Client: Which surface does this minibinder cover? The target is an ArsR family transcriptional regulator from a Candidatus Bathyarchaeota archaeon.

Target sequence: MSLKRKRDVWAEVERGLGSSGRIKILRYLIEHPTEQFTRYSLRRPTGLSTEELTRHLRVLVELGWIKEFPHEPKTYRINMQNEIVVAIAEFFRKFGRTLRV

Starting binder: SFKEELKLLEEITEEELREILEALRESPEKAEEFFRRHPYLVNPYFFKFLKAAIALEFDDDDEKREEAIAMRRNLLRVVRDIMEARNQ

Computed backbone of the complex, before any changes:
């Protein structure tokens, strides 16, 4: 195929932010941007089950919003090289500061 | 256009954000007045990011959950009203 379709960023945002569970994961990982977490360590801070985390982490990896590392068990970290993630992180931080007055 | 829209989101001030949050707490009509004063924020990424942030910051206890639900409802209504007016 000699022509590439333009990236549909809106579709990526709709998918990534389309579940409250994924938004909870994103917030927590953004708050700890240098740390790696297993599905099991994400249960308490997100309130999600292991099954829910498996589904949501797969979507976030597919979008490139988080990175997956091949440890046992696998670990995940926010991808701060992704421009959408950077925008979300800056927005969430500004929003949080606004609420604290 | 995506880069331009993200740049606008990075440039929103804390005062502007406080203003829209106070308006959303009050009514969709107050939120509509905000967007008339800030038409550059009539932006689908702004609406989506704001919706996500509201759910997170107000979803932890019963009082904040009720407030967040009301603010989200007001946001969806004002967005719908704005988009309908623009399709004239």
């Amino acid at each position: 195929m000699s022509l590439k379709r333009k990236r549909d960023v809106w579709a990526e945002v709709e998918r990534g932010l389309g579940s409250s569970g994924r938004i909870k994961i994103l917030r927590y990982l953004i708050e700890h941007p240098t740390e790696q977490f297993t599905r099991y360590s994400l249960r308490r801070p997100t309130g999600l089950s292991t099954e829910e985390l498996t589904r949501h982490l797969r979507v976030l990896v597919e979008l490139g919003w988080i990175k997956e590392f091949p440890h046992e068990p696998k670990t995940y970290r926010i991808n701060m090289q992704n421009e959408i993630v950077v925008a979300i992180a800056e927005f969430f931080r500004k929003f949080g500061r606004t609420l604290r007055v | 256009s995506f880069k331009e829209e993200l740049k606008l989101l990075e440039e929103i001030t804390e005062e502007e954000l406080r203003e829209i949050l106070e308006a959303l707490r009050e009514s969709p009509e107050k939120a509509e007045e905000f967007f008339r004063r800030h038409p550059y924020l009539v932006n689908p990424y702004f609406f989506k990011f704001l919706k996500a942030a509201i759910a997170l910051e107000f979803d932890d206890d019963d009082e904040k959950r009720e407030e967040a639900i009301a603010m989200r409802r007001n946001l969806l209504r004002v967005v719908r009203d704005i988009m309908e007016a623009r399709n004239q």

Consultant: It covers a largely hydrophobic, helical face running from the target's W10 past L17 and I23 to F91, F92 and F95, with charged residues around the rim. Every structure here, and every gain, loss or tie, is a computed estimate rather than a measurement.

Client: What do the binder swaps E5->M, I54->L and A70->I do?

Consultant: The candidate is about level by the score, so the parent sequence stays. In helix 4, L54 rests against the target's F95 as isoleucine does, suggesting either shape serves. M5 only grazes the target's F91, and position 70 makes no lasting contact.

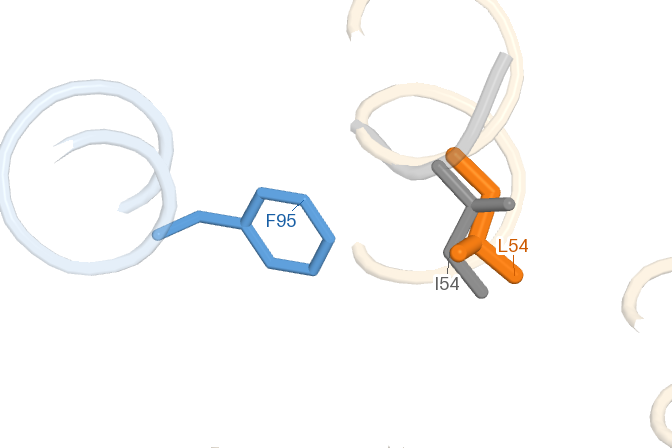
I54->L beside the target's F95, with the old side chain gray, the new one orange and target residues blue. Throughout, dashed lines are the polar contacts of just the one model drawn; only those that persist from model to model count as bonds in the text.

Client: How about F2->V, L17->I and K48->V?

Consultant: The modelled interface deteriorates sharply. The binder's K48, in helix 4, lies along the target's W10, V13 and L17 and forms a salt bridge with its E14. Short, uncharged valine loses V13 and the bridge, a plausible cause, while the other swapped positions keep their partners.

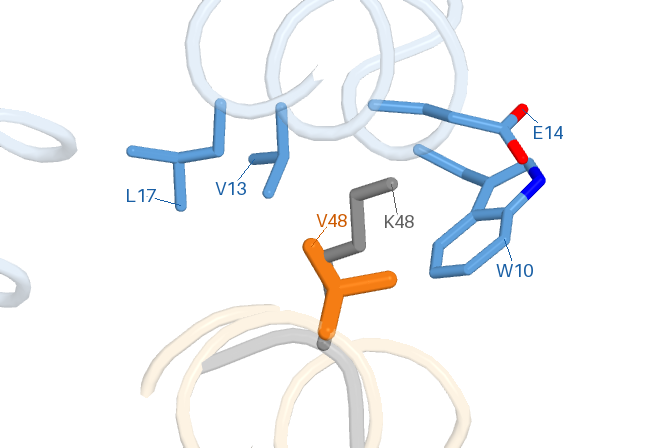
K48->V with the target's W10, V13, E14 and L17.

Client: And L9->V, I12->V and I20->L?

Consultant: This candidate is superior by the score and becomes the parent sequence. The binder's V9 in helix 1 and V12 in the following loop both now meet the target's F91, and position 12 keeps its backbone hydrogen bond to the target's K94. L20 has no steady contact. Closer hydrophobic packing around the F91 ring may explain the gain, though no swap is isolated.

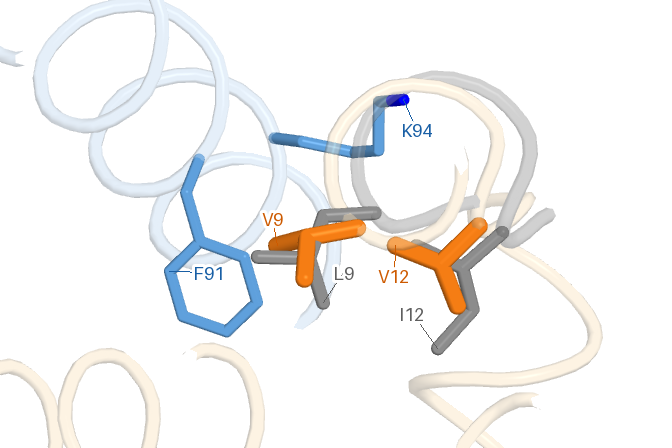
I12->V and L9->V near the target's F91 and K94.

Client: What follows from F2->V, Y45->F and F49->L?

Consultant: They are predicted to weaken binding greatly. Without its hydroxyl, binder residue 45 in helix 4 leaves the target's V9 and reaches toward I84, A87 and I88. L49 loses the target's L17 and A87, and the binder's K48 slips off W10 and L17. The rearrangement may be costly, but the blame cannot be divided.

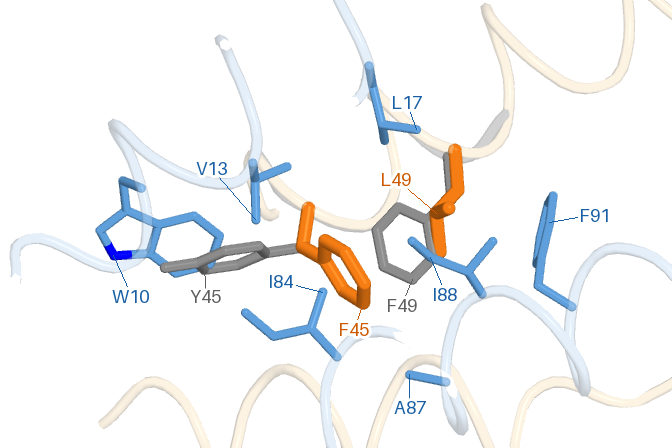
F49->L and Y45->F among the target's W10, V13, L17, I88 and F91.

Client: What about E10->Q, Y45->H and E57->K?

Consultant: The result is inferior by the score. The binder's Q10 adds a hydrogen bond to the target's E90, and K57 keeps the old contacts. H45 hydrogen-bonds to the target's W10 but no longer covers its V9 and V13. That lost hydrophobic cover may outweigh the polar gains.

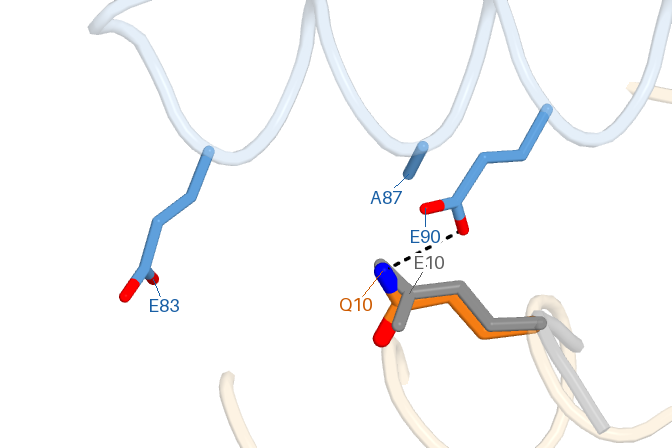
E10->Q near the target's E83, A87 and E90.

Client: Suppose we take E10->K, F46->I and F49->Y?

Consultant: Predicted binding weakens markedly. In helix 4, I46 gives up the contact phenylalanine makes with the target's F91. Y49 keeps its neighbours but brings a hydroxyl among nonpolar side chains, where it may lack a partner. K10 retains the backbone bond to the target's K94.

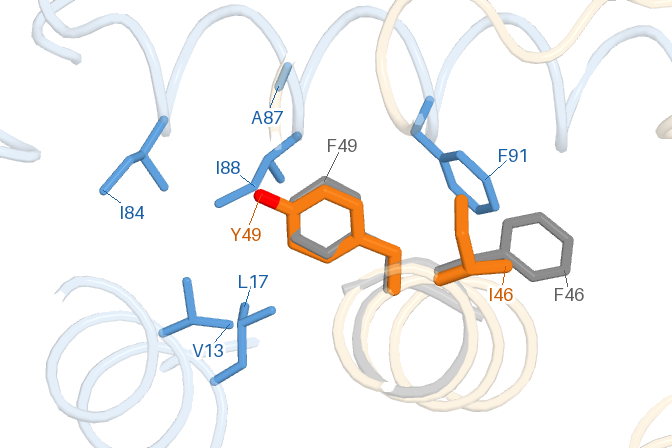
F49->Y and F46->I with the target's L17, A87, I88 and F91.

Client: How do Y45->V, A53->Y and L56->E fare?

Consultant: They are far inferior by the score, with no reliable placement of the binder. In the parent sequence, A53 sits against the target's F91, F92 and F95, and L56 contacts its I23, K24, R27 and F92. Tyrosine could crowd the first site and glutamate bury a charge in the second, while V45 removes the ring beside the target's W10.

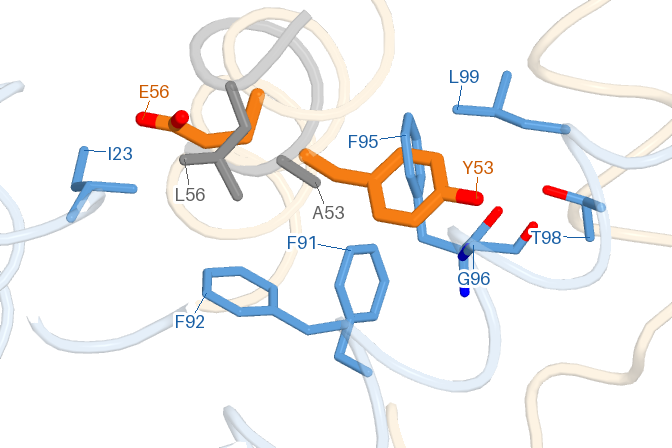
L56->E and A53->Y, laid onto the earlier pose, near the target's I23, F91, F92 and F95.

Client: And E11->D, E14->W and I54->N?

Consultant: The modelled interface deteriorates severely, leaving the binding position uncertain. Tryptophan cannot reproduce the salt bridge from the binder's E14, in helix 2, to the target's R97, and asparagine puts a polar group where I54 meets the target's F95. Either could matter. The binder's E11 only brushes the target to begin with.

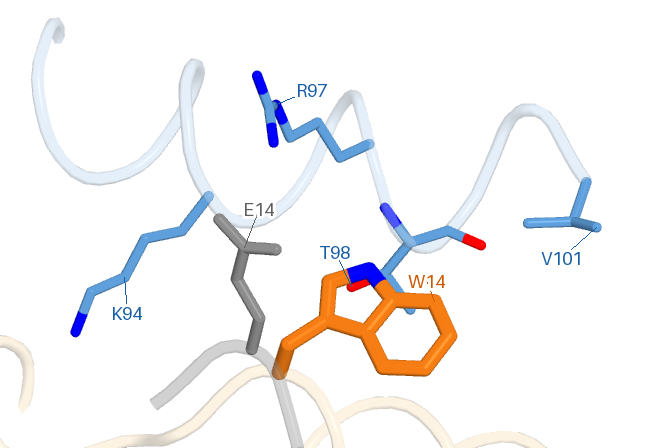
E14->W near the target's K94, R97 and T98.

Client: What happens with F2->V, E57->L and F58->K?

Consultant: The modelled interface improves, and these swaps are carried into the parent sequence. At the start of helix 1, V2 trades the target's V9 for R7 and keeps E83. L57 leaves the target's F95 but stays on L99, a more natural partner for leucine than for glutamate. K58 makes no steady contact, and the binder's Y45 gains a hydrogen bond to the target's W10 backbone. The credit belongs to the set.

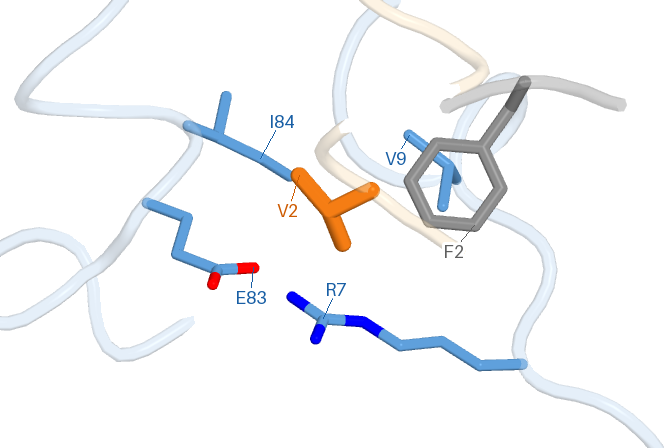
F2->V, with the old binder laid onto the new pose, near the target's R7, V9, E83 and I84.

Client: What of Y45->W, K48->Q and A53->M?

Consultant: A large loss of binding is predicted. W45 keeps its packing but lacks tyrosine's bond to the target's W10 backbone, and neutral Q48 loses touch with the target's E14. M53 meets the same three-dimensional cluster of phenylalanines as alanine, with added bulk that may strain the fit.

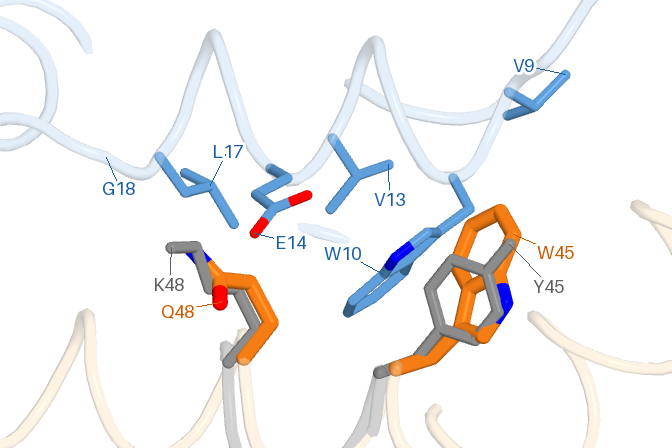
K48->Q and Y45->W with the target's V9, W10, V13, E14 and L17.

Client: How about L6->N, E14->S and D60->N?

Consultant: By the score this is much inferior, and no dependable complex emerges. The swaps remove the acids that pair binder E14 with target R97 and binder D60 with target R27. They also make position 6 polar beside the target's I84. Losing charge pairing and hydrophobic contact together probably leaves too little to hold the binder.

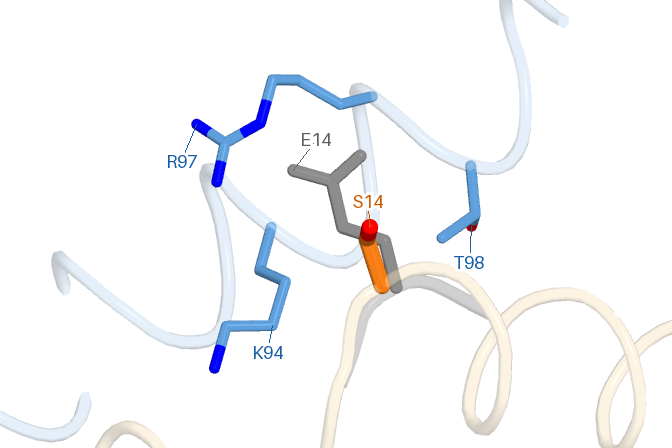
E14->S, laid onto the earlier pose, near the target's K94, R97 and T98.

Client: And E11->D, R18->F and L56->M?

Consultant: Predicted binding is essentially unchanged, and the parent sequence stands. F18, in helix 2, settles onto the target's T98, which arginine only skims. M56 loses the target's I23 and K24 but keeps F92 and R27, adding a backbone hydrogen bond to the latter. D11 stays marginal. Gains and losses may cancel.

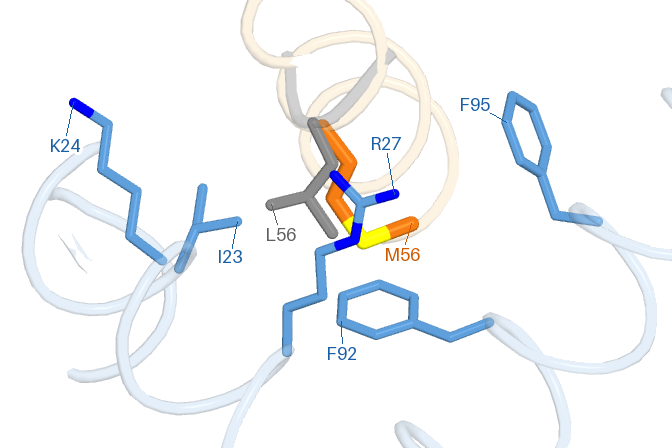
L56->M with the target's I23, K24, R27 and F92.

Client: What do T13->D, F49->M and A52->G give?

Consultant: A steep deterioration of the modelled interface. The binder's A52, in helix 4, fits against the target's L17, I23 and F92, whereas glycine scarcely reaches I23 and may also loosen the helix. M49 loses the target's V13 and L17, and D13 in the loop makes no lasting contact.

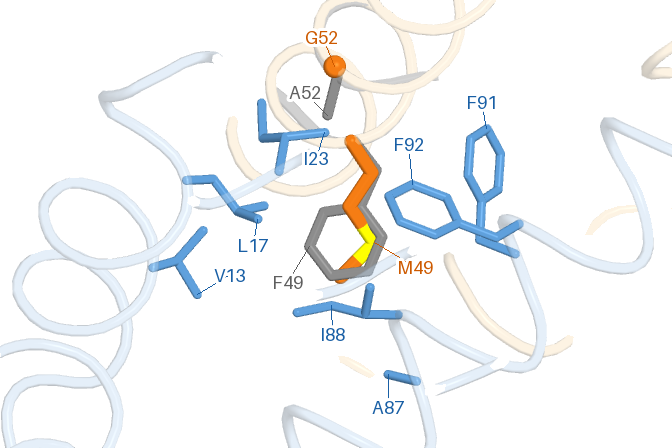
F49->M and A52->G among the target's V13, L17, I23, F91 and F92.

Client: How do V2->E, L21->S and F49->V compare?

Consultant: They roughly tie by the score and are not kept. V49 retains only the target's F91, S21 merely grazes F95 and its neighbours, and E2 lies near the target's like-charged D8. The contacts do not explain why this costs so little, but the ring at 49 appears dispensable here.

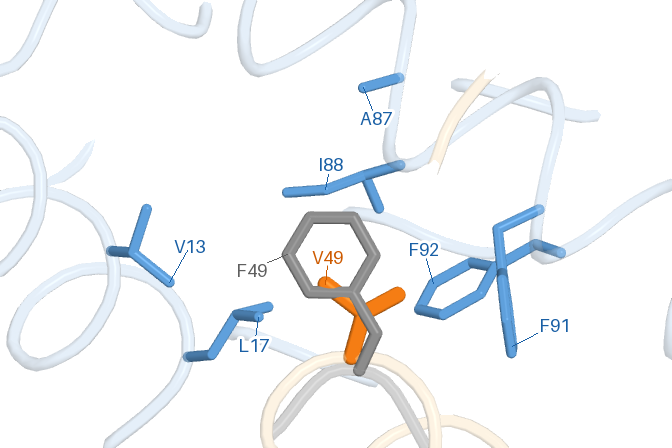
F49->V with the target's V13, L17, A87, I88 and F91.

Client: And F49->L, A53->S and I54->L?

Consultant: The modelled interface holds about steady, leaving the parent sequence in place. L49 still reaches the target's L17, I88 and F91, while S53 and L54 both touch its F95. Serine may be tolerated because it is small. This also suggests that F49->L alone does not explain the earlier loss alongside Y45->F.

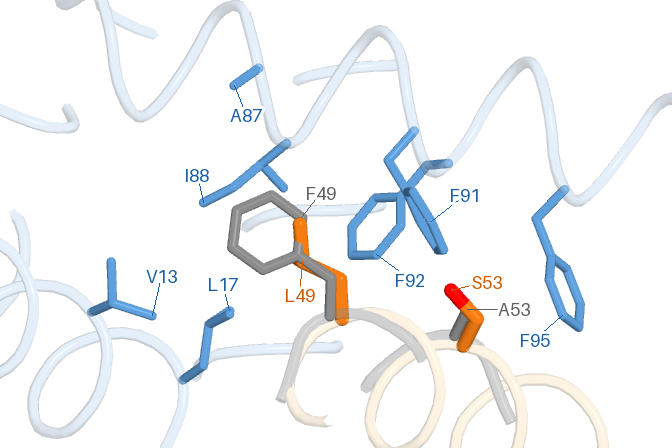
F49->L and A53->S among the target's L17, I88, F91, F92 and F95.

Client: What about L21->M, K48->E and A52->T?

Consultant: These are predicted to weaken binding substantially. E48 keeps only the target's W10, and its negative charge is ill suited to the target's nearby E14. Branched T52 loses the target's L17, perhaps fitting less neatly than alanine. M21 preserves the contact with the target's F95.

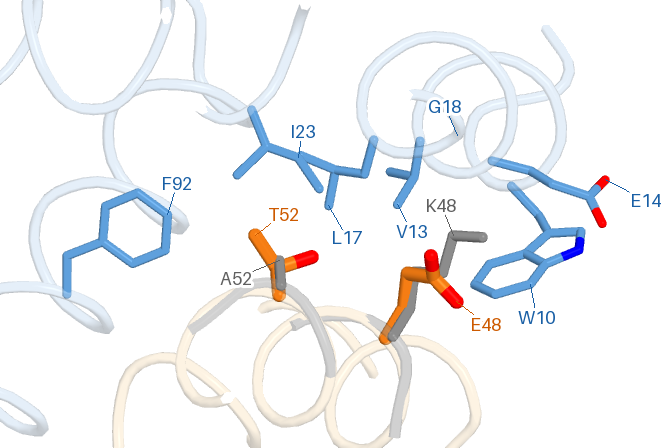
K48->E and A52->T with the target's W10, E14, L17, I23 and F92.

Client: Suppose we take R25->W, F49->Y and A53->L?

Consultant: That candidate is far inferior by the score, and its placement is unresolved. Leucine at 53 may crowd the target's phenylalanines, as suspected for tyrosine and methionine, and Y49 again brings a hydroxyl to a nonpolar site. The binder's R25 hardly reaches the target's L99, so tryptophan's role is unclear.

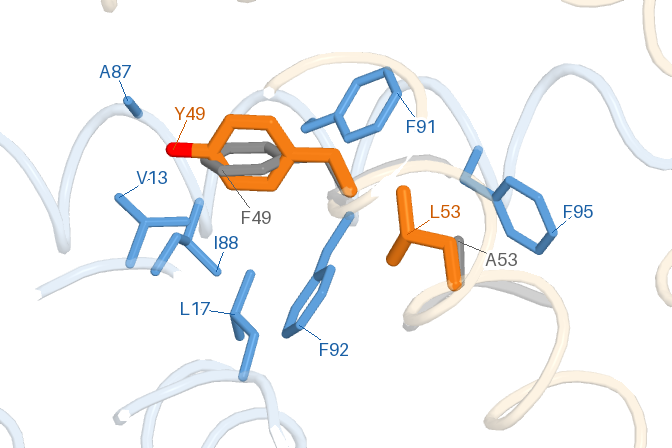
F49->Y and A53->L near the target's L17, I88, F91, F92 and F95.

Client: And E10->K, P44->I and A52->L?

Consultant: The modelled interface deteriorates considerably. I44 still meets the target's W10, L52 keeps alanine's partners, and K10 removes a like-charge pairing with the target's E90. The contacts offer no clear cause. Leucine may wedge the surfaces apart, since the binder's E14 and L17 both lose the target's T98.

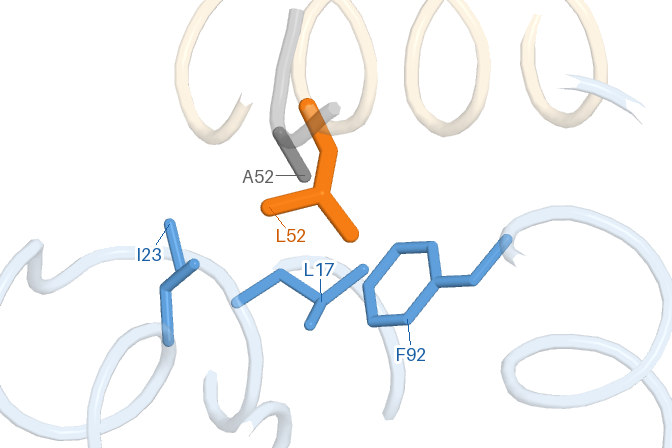
A52->L against the target's L17, I23 and F92.

Client: Which design is best overall?

Consultant: The one carrying L9->V, I12->V and I20->L together with F2->V, E57->L and F58->K. It is far superior to the start by the score, with a confidently predicted interface.

Final binder: SVKEELKLVEEVTEEELRELLEALRESPEKAEEFFRRHPYLVNPYFFKFLKAAIALLKDDDDEKREEAIAMRRNLLRVVRDIMEARNQ

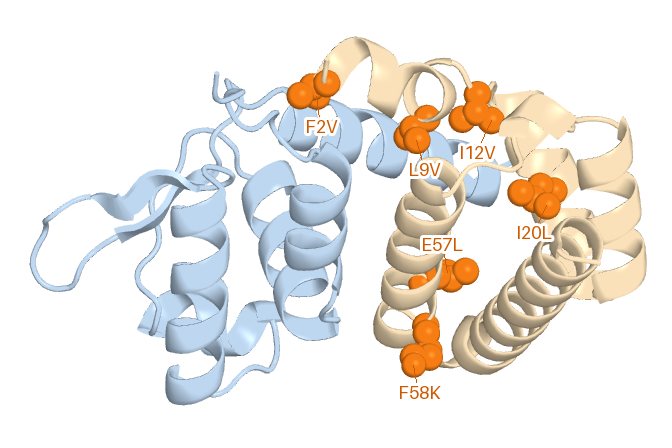
The whole final complex, with the target pale blue, the binder pale orange and side chains that differ from the start as orange spheres.

Client: So what does this target want from a binder?

Consultant: The predictions favor helix 4 lying across the hydrophobic face, though the swaps come in groups and each preference is an inference. That helix does best with tyrosine at 45 against the target's W10, lysine at 48 near the target's E14, alanine at 52, and alanine or serine at 53. Binder positions 46, 49, 54, 56 and 57 suit hydrophobic side chains, with room for valine or leucine at 49 and methionine at 56.

Beside that helix, the predictions favor valines at binder positions 9 and 12 against the target's F91, and acids at 14 and 60 facing the target's R97 and R27. They disfavor replacing the binder's Y45, K48 or E14, glycine or added bulk at 52, large residues at 53, tyrosine at 49, and polar replacements at 54 or 56.